The target is the DUF3221 domain-containing protein of Pontibacillus yanchengensis.

Target sequence: MKKLIPFILVAFVLGSCGQSSNQQEGIVALKKDDVNNLTEILLIPNTSEDEISNKNAEELEDMAKEEDGAYYHFPREEYKSLKIGNKIIVNWDGSQSSSDPPLRTAEKIKVVSN

Starting minibinder sequence: MSEREKAERHFTILKTVYRALSKKYDIENPEQREKMAKELTSLFNNYMEQYYSGDKRKFLNLLRNVIKEAYEQGFLTEEKKDILLEIIERLFQQ

Every structure and binding outcome described here comes from computation rather than experiment.

## Round 1: F75L

For binding the target, F75L is predicted to make the binder far inferior to the running best, here the starting design. The binder's loop residue F75 rests against target L14, G94 and S95, but leucine yields no reliable model of the complex. A flat ring may suit this surface better than a branched chain, and F75 stays.

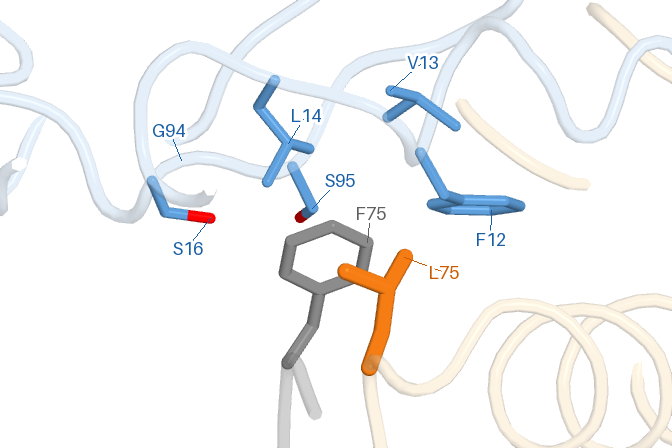
F75L laid onto the earlier pose, with the old side chain gray, the new one orange, and target residues including L14, G94 and S95 blue. The close-ups each come from a single predicted structure, whose polar contacts are dashed; a bond that most other predictions lack is treated as absent in the text.

## Round 2: I13M

The computed verdict on I13M is a gain. In the binder's first helix, isoleucine leans on target H73, whereas methionine brushes N36, L38 and H73. Binder E5 also picks up a contact with target S99, so the more flexible side chain may let the helix settle better. This variant becomes the running best.

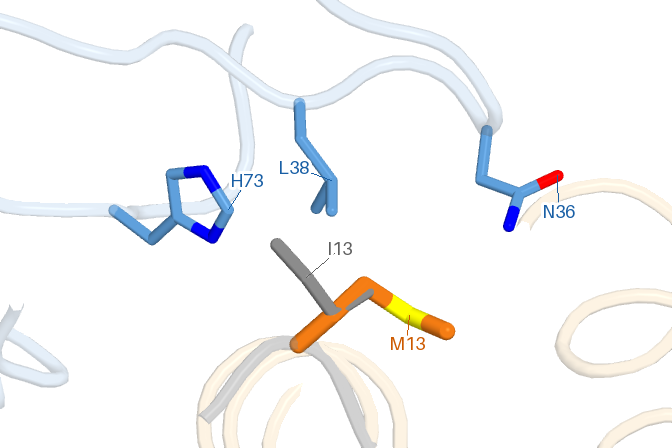
I13M beside target N36, L38 and H73.

## Round 3: L43A

L43A sharply weakens predicted affinity. In the binder's second helix, L43 touches target N36 and hydrogen-bonds to it through the backbone. Alanine retains that backbone, yet the binder can no longer be placed with confidence. The contacts do not settle why, and the mutation is dropped.

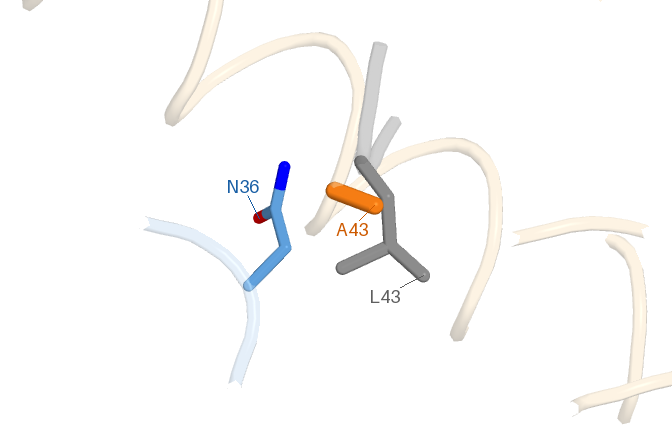
L43A beside target N36.

## Round 4: L43F

With L43F, the binder is expected to bind much more weakly than the running best. No trustworthy pose emerges to show what happens at target N36. The rigid ring may be too bulky here, and leucine is retained.

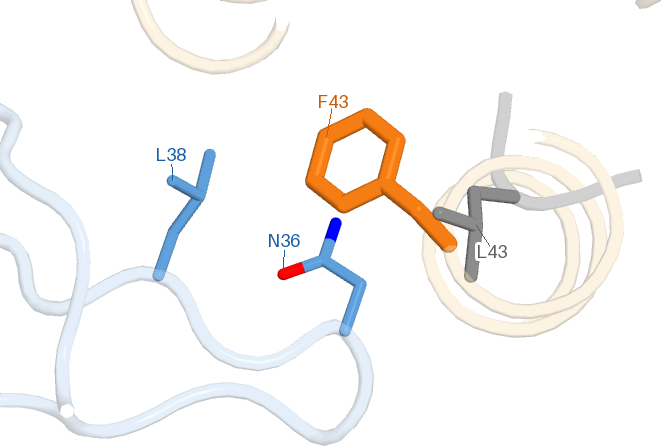
L43F with target N36 and L38.

## Round 5: F75A

The F75A variant is modelled to bind less tightly than the running best. Phenylalanine lies against target G94 and S95, while alanine only grazes S95. The lost packing probably accounts for the decline, and F75 remains.

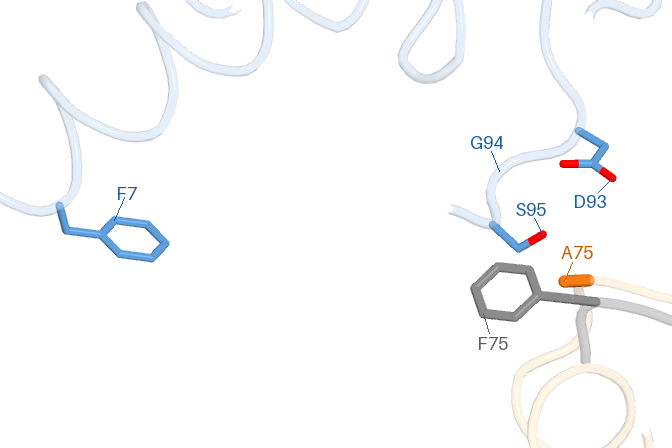
F75A with target F7, D93, G94 and S95.

## Round 6: T16Y

With T16Y, the predicted interaction loses a great deal of strength against the running best. T16, in the binder's first helix, nestles against target H73, F74 and P75 and hydrogen-bonds to T105. Tyrosine gives no dependable complex, likely because it overfills a site suited to a small polar residue. Threonine stays.

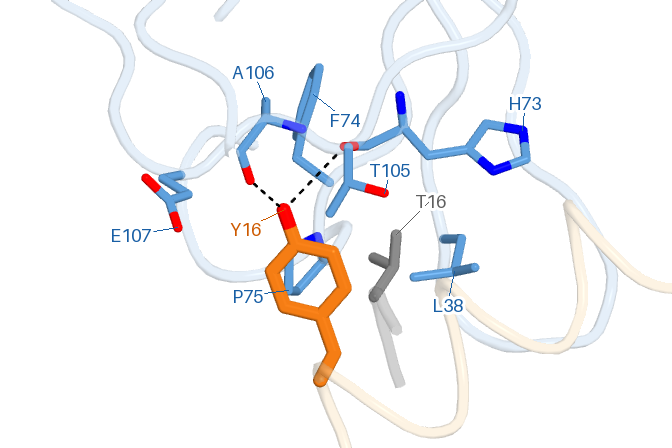
T16Y among target residues including H73, F74, P75 and T105.

## Round 7: K15W

K15W makes the binder far inferior to the running best in computed binding. From the first helix, binder K15 forms a salt bridge with target D93 and a hydrogen bond with S95. Tryptophan leaves the binder's placement uncertain, plausibly because it trades a matching charge for bulk, and is discarded.

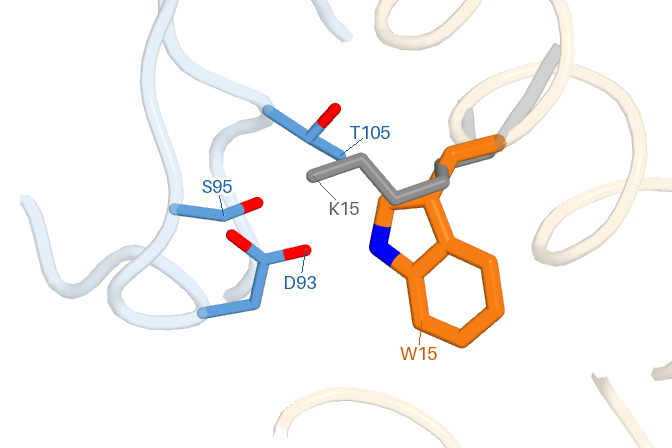
K15W laid onto the earlier pose, with target D93, S95 and T105.

## Round 8: E8L

For E8L, the predicted verdict is a large loss. Binder E8, early in the first helix, touches target S97 and hydrogen-bonds to both the backbone and side chain of S98. Leucine's side chain cannot make such bonds, which may be why no convincing pose appears. Glutamate is kept.

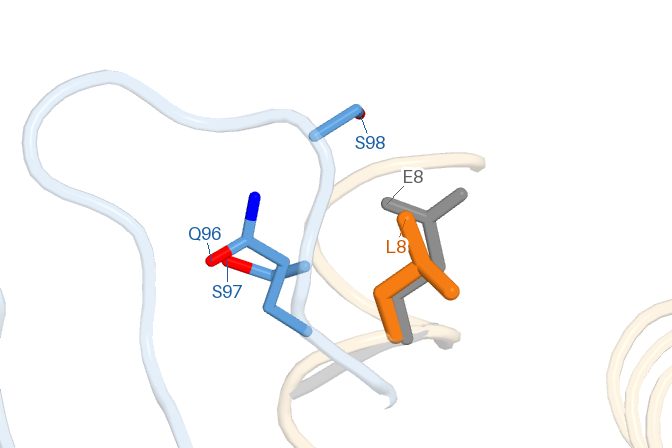
E8L laid onto the earlier pose, with target Q96, S97 and S98.

## Round 9: Y47F

Y47F greatly weakens modelled affinity. Binder Y47, in the second helix, sits against target V35, and removing its hydroxyl leaves no reliable complex. That hydroxyl shows no hydrogen bond to the target, so the contacts leave the loss unexplained. Tyrosine stays.

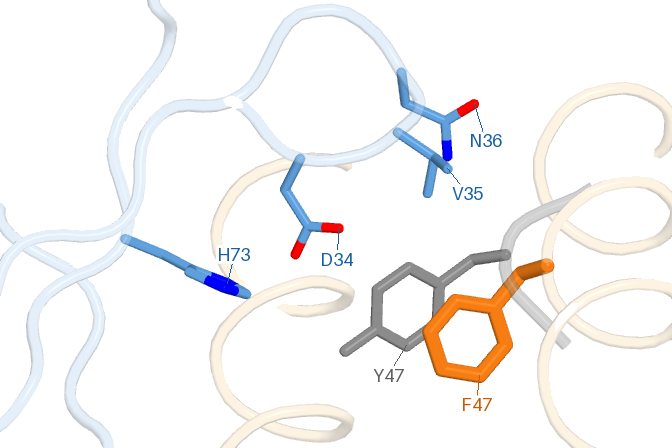
Y47F laid onto the earlier pose, with target D34, V35, N36 and H73.

## Round 10: R19L

With R19L, the binder is predicted to bind much more strongly than the running best. In the first helix, arginine touches target P75, forms a salt bridge with E78 and hydrogen-bonds to the A106 backbone. Leucine simply rests against target E107.

The contacts alone do not explain the gain. Possibly arginine's polar bonds fail to repay the cost of stripping water from a long, charged side chain and holding it still. The running best now carries I13M and R19L.

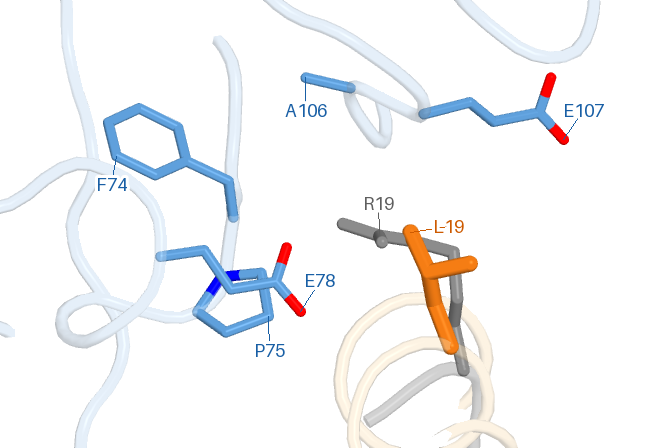
R19L with target F74, P75, E78, A106 and E107.

## Round 11: F75Y

The F75Y variant is expected to bind about as tightly as the running best. Both rings lie against target G94 and S95, suggesting that the aromatic face matters and the hydroxyl adds little. The running best keeps phenylalanine.

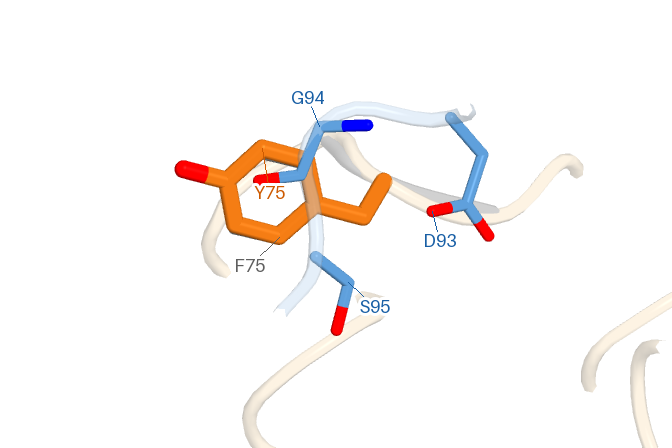
F75Y beside target D93, G94 and S95.

## Round 12: M13R

With M13R, the modelled interaction falls far below the strength of the running best. Methionine's light contacts give way to a salt bridge with target D34 and packing against H73, but the binder shifts. Binder R9 gains a hydrogen bond to target S99 and binder Y47 meets target N36, while binder L19 leaves target E107. The new charge pair seems to come at the expense of overall fit, and M13 remains.

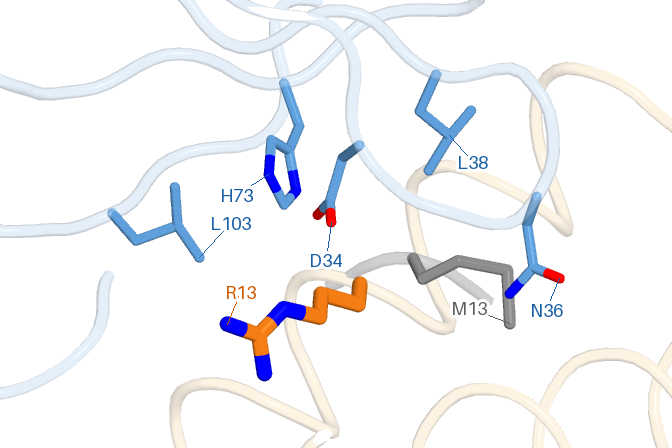
M13R with target D34, N36, L38, H73 and L103.

## Round 13: L43A

L43A is now predicted to make the binder superior to the running best. Alanine preserves the packing and backbone hydrogen bond with target N36, while binder K15 and L19 lose their packing against target T105 and E107, respectively. These contacts offer no clear reason for a gain.

Only R19L distinguishes this variant from that of round 3, so the effect of L43A evidently depends on the rest of the binder. It joins I13M and R19L in the running best.

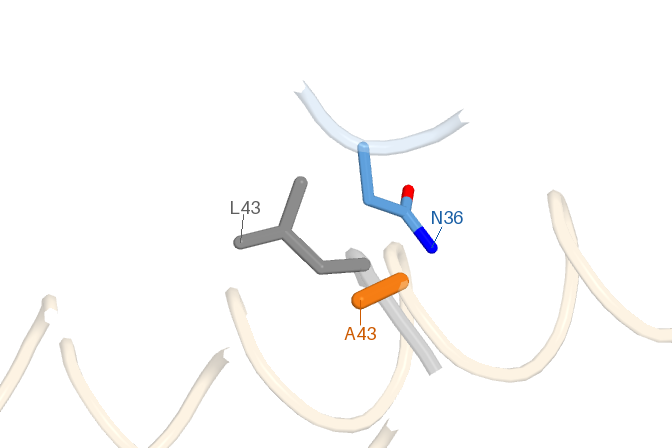
L43A next to target N36.

## Round 14: F11T

The computed verdict on F11T is a heavy loss. Binder F11, in the first helix, only skims target S95. Threonine makes no lasting target contact, and the binder moves. The ring may support the binder's own structure, since so light a contact hardly explains the result. F11 is kept.

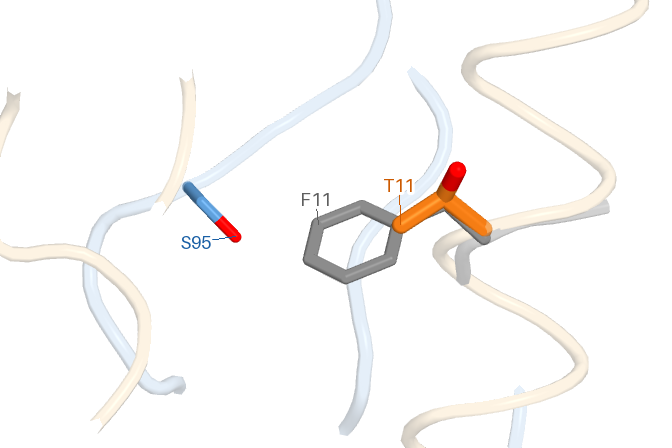
F11T beside target S95.

## Round 15: Y51K

Y51K severely weakens predicted affinity. In the second helix, tyrosine touches and hydrogen-bonds to target D34. Lysine forms a salt bridge there and meets V35, but the pose changes, and binder T12 loses its hold on target R104 and T105. As in round 12, pairing a charge with D34 appears to disturb the wider interface. Y51 stays.

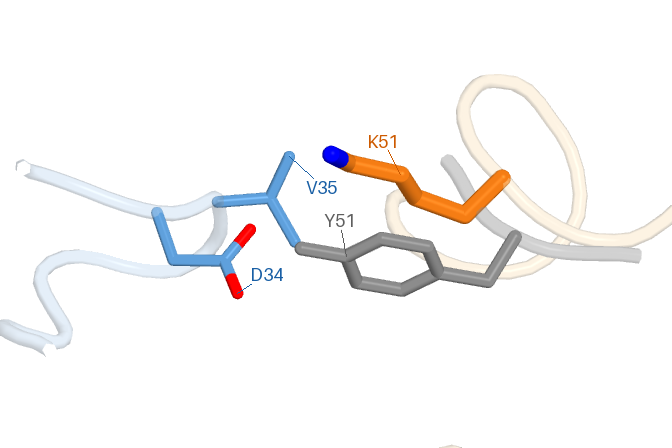
Y51K with target D34 and V35, the old binder laid onto the new pose.

## Round 16: L19V

With L19V, the binder is expected to bind more weakly than the running best. Leucine lightly contacts target P75, T105, A106 and E107. Valine settles against P75 alone, and binder T16 loses its own contact with that proline. The shorter, beta-branched chain may fit this patch less well, and leucine remains.

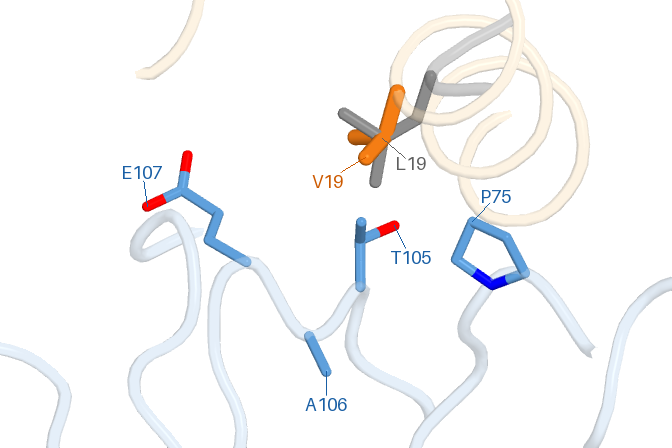
L19V with target P75, T105, A106 and E107.

## Round 17: Q50K

The Q50K variant is modelled to bind about as tightly as the running best. In the second helix, glutamine rests on target V35, whereas lysine grazes D34 and V35 without forming a salt bridge. The position seems tolerant, but the mutation is not carried forward.

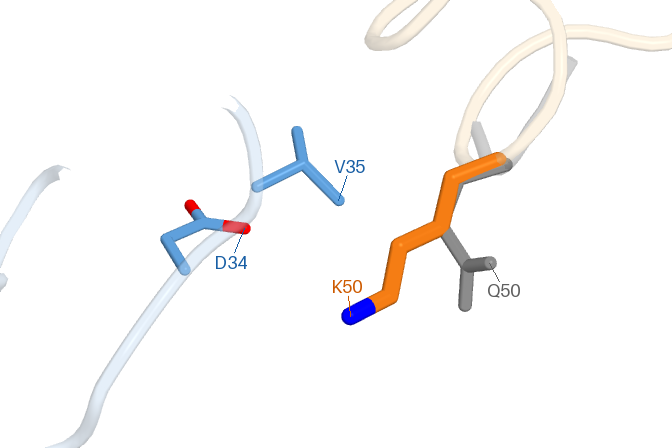
Q50K beside target D34 and V35.

## Round 18: R9L

With R9L, the predicted interaction loses strength against the running best. In the first helix, arginine forms a salt bridge with target E40 and touches L103. Leucine keeps the L103 contact and adds target S97, while binder T16 trades packing against target P75 for T105. The missing charge pair probably outweighs the new contacts, and R9 stays.

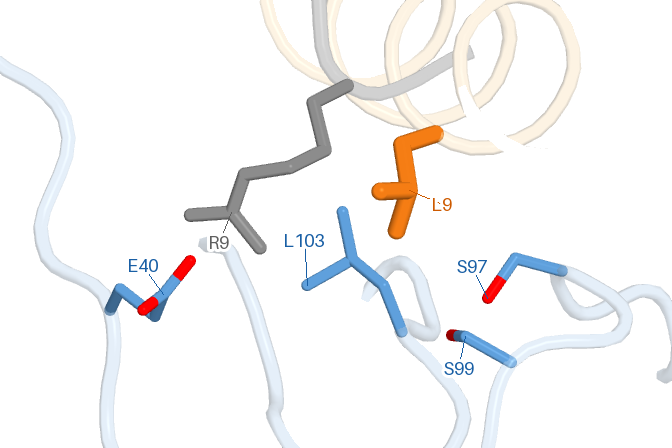
R9L with target E40, S97, S99 and L103.

## What this target wants

The best design overall carries I13M, R19L and L43A. It is predicted to bind far better than the starting design, with a confidently modelled interface.

Final sequence: MSEREKAERHFTMLKTVYLALSKKYDIENPEQREKMAKELTSAFNNYMEQYYSGDKRKFLNLLRNVIKEAYEQGFLTEEKKDILLEIIERLFQQ

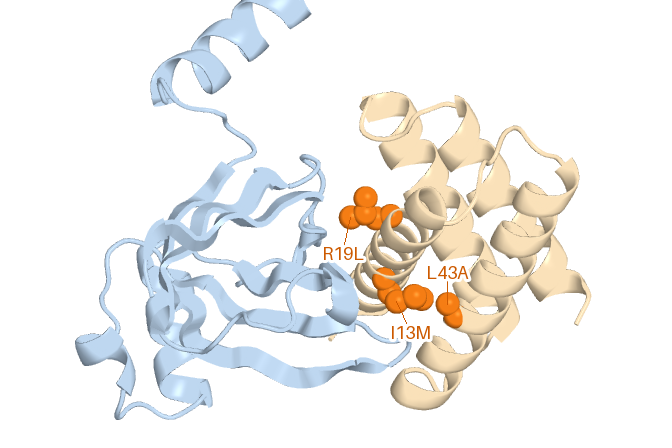
The final complex, with the target pale blue, the binder pale orange and the side chains changed by I13M, R19L and L43A as orange spheres.

The predictions favor a first helix that keeps its polar partnerships: binder E8 with target S98, binder R9 with target E40, and binder K15 with target D93 and S95. They also favor a small, polar threonine at binder position 16, facing target H73 to P75 and T105. Binder T12 and K23 contact target T105 and E78, respectively, though neither is tested by mutation. Hydrophobic side chains fare best at positions 13 and 19, as methionine and leucine.

Elsewhere on the binder, the predictions favor phenylalanine at 11, tyrosines at 47 and 51 near target V35 and D34, and an aromatic ring at 75 against target G94 and S95. Position 43 holds target N36 partly through its backbone, and alanine is favored there only once L19 is present. Position 50 accepts glutamine or lysine.

The predictions argue against large rings at binder positions 15, 16 and 43, hydrophobic replacements for E8, R9 and K15, and positive charges at 13 or 51 that reach target D34 but shift the whole binder.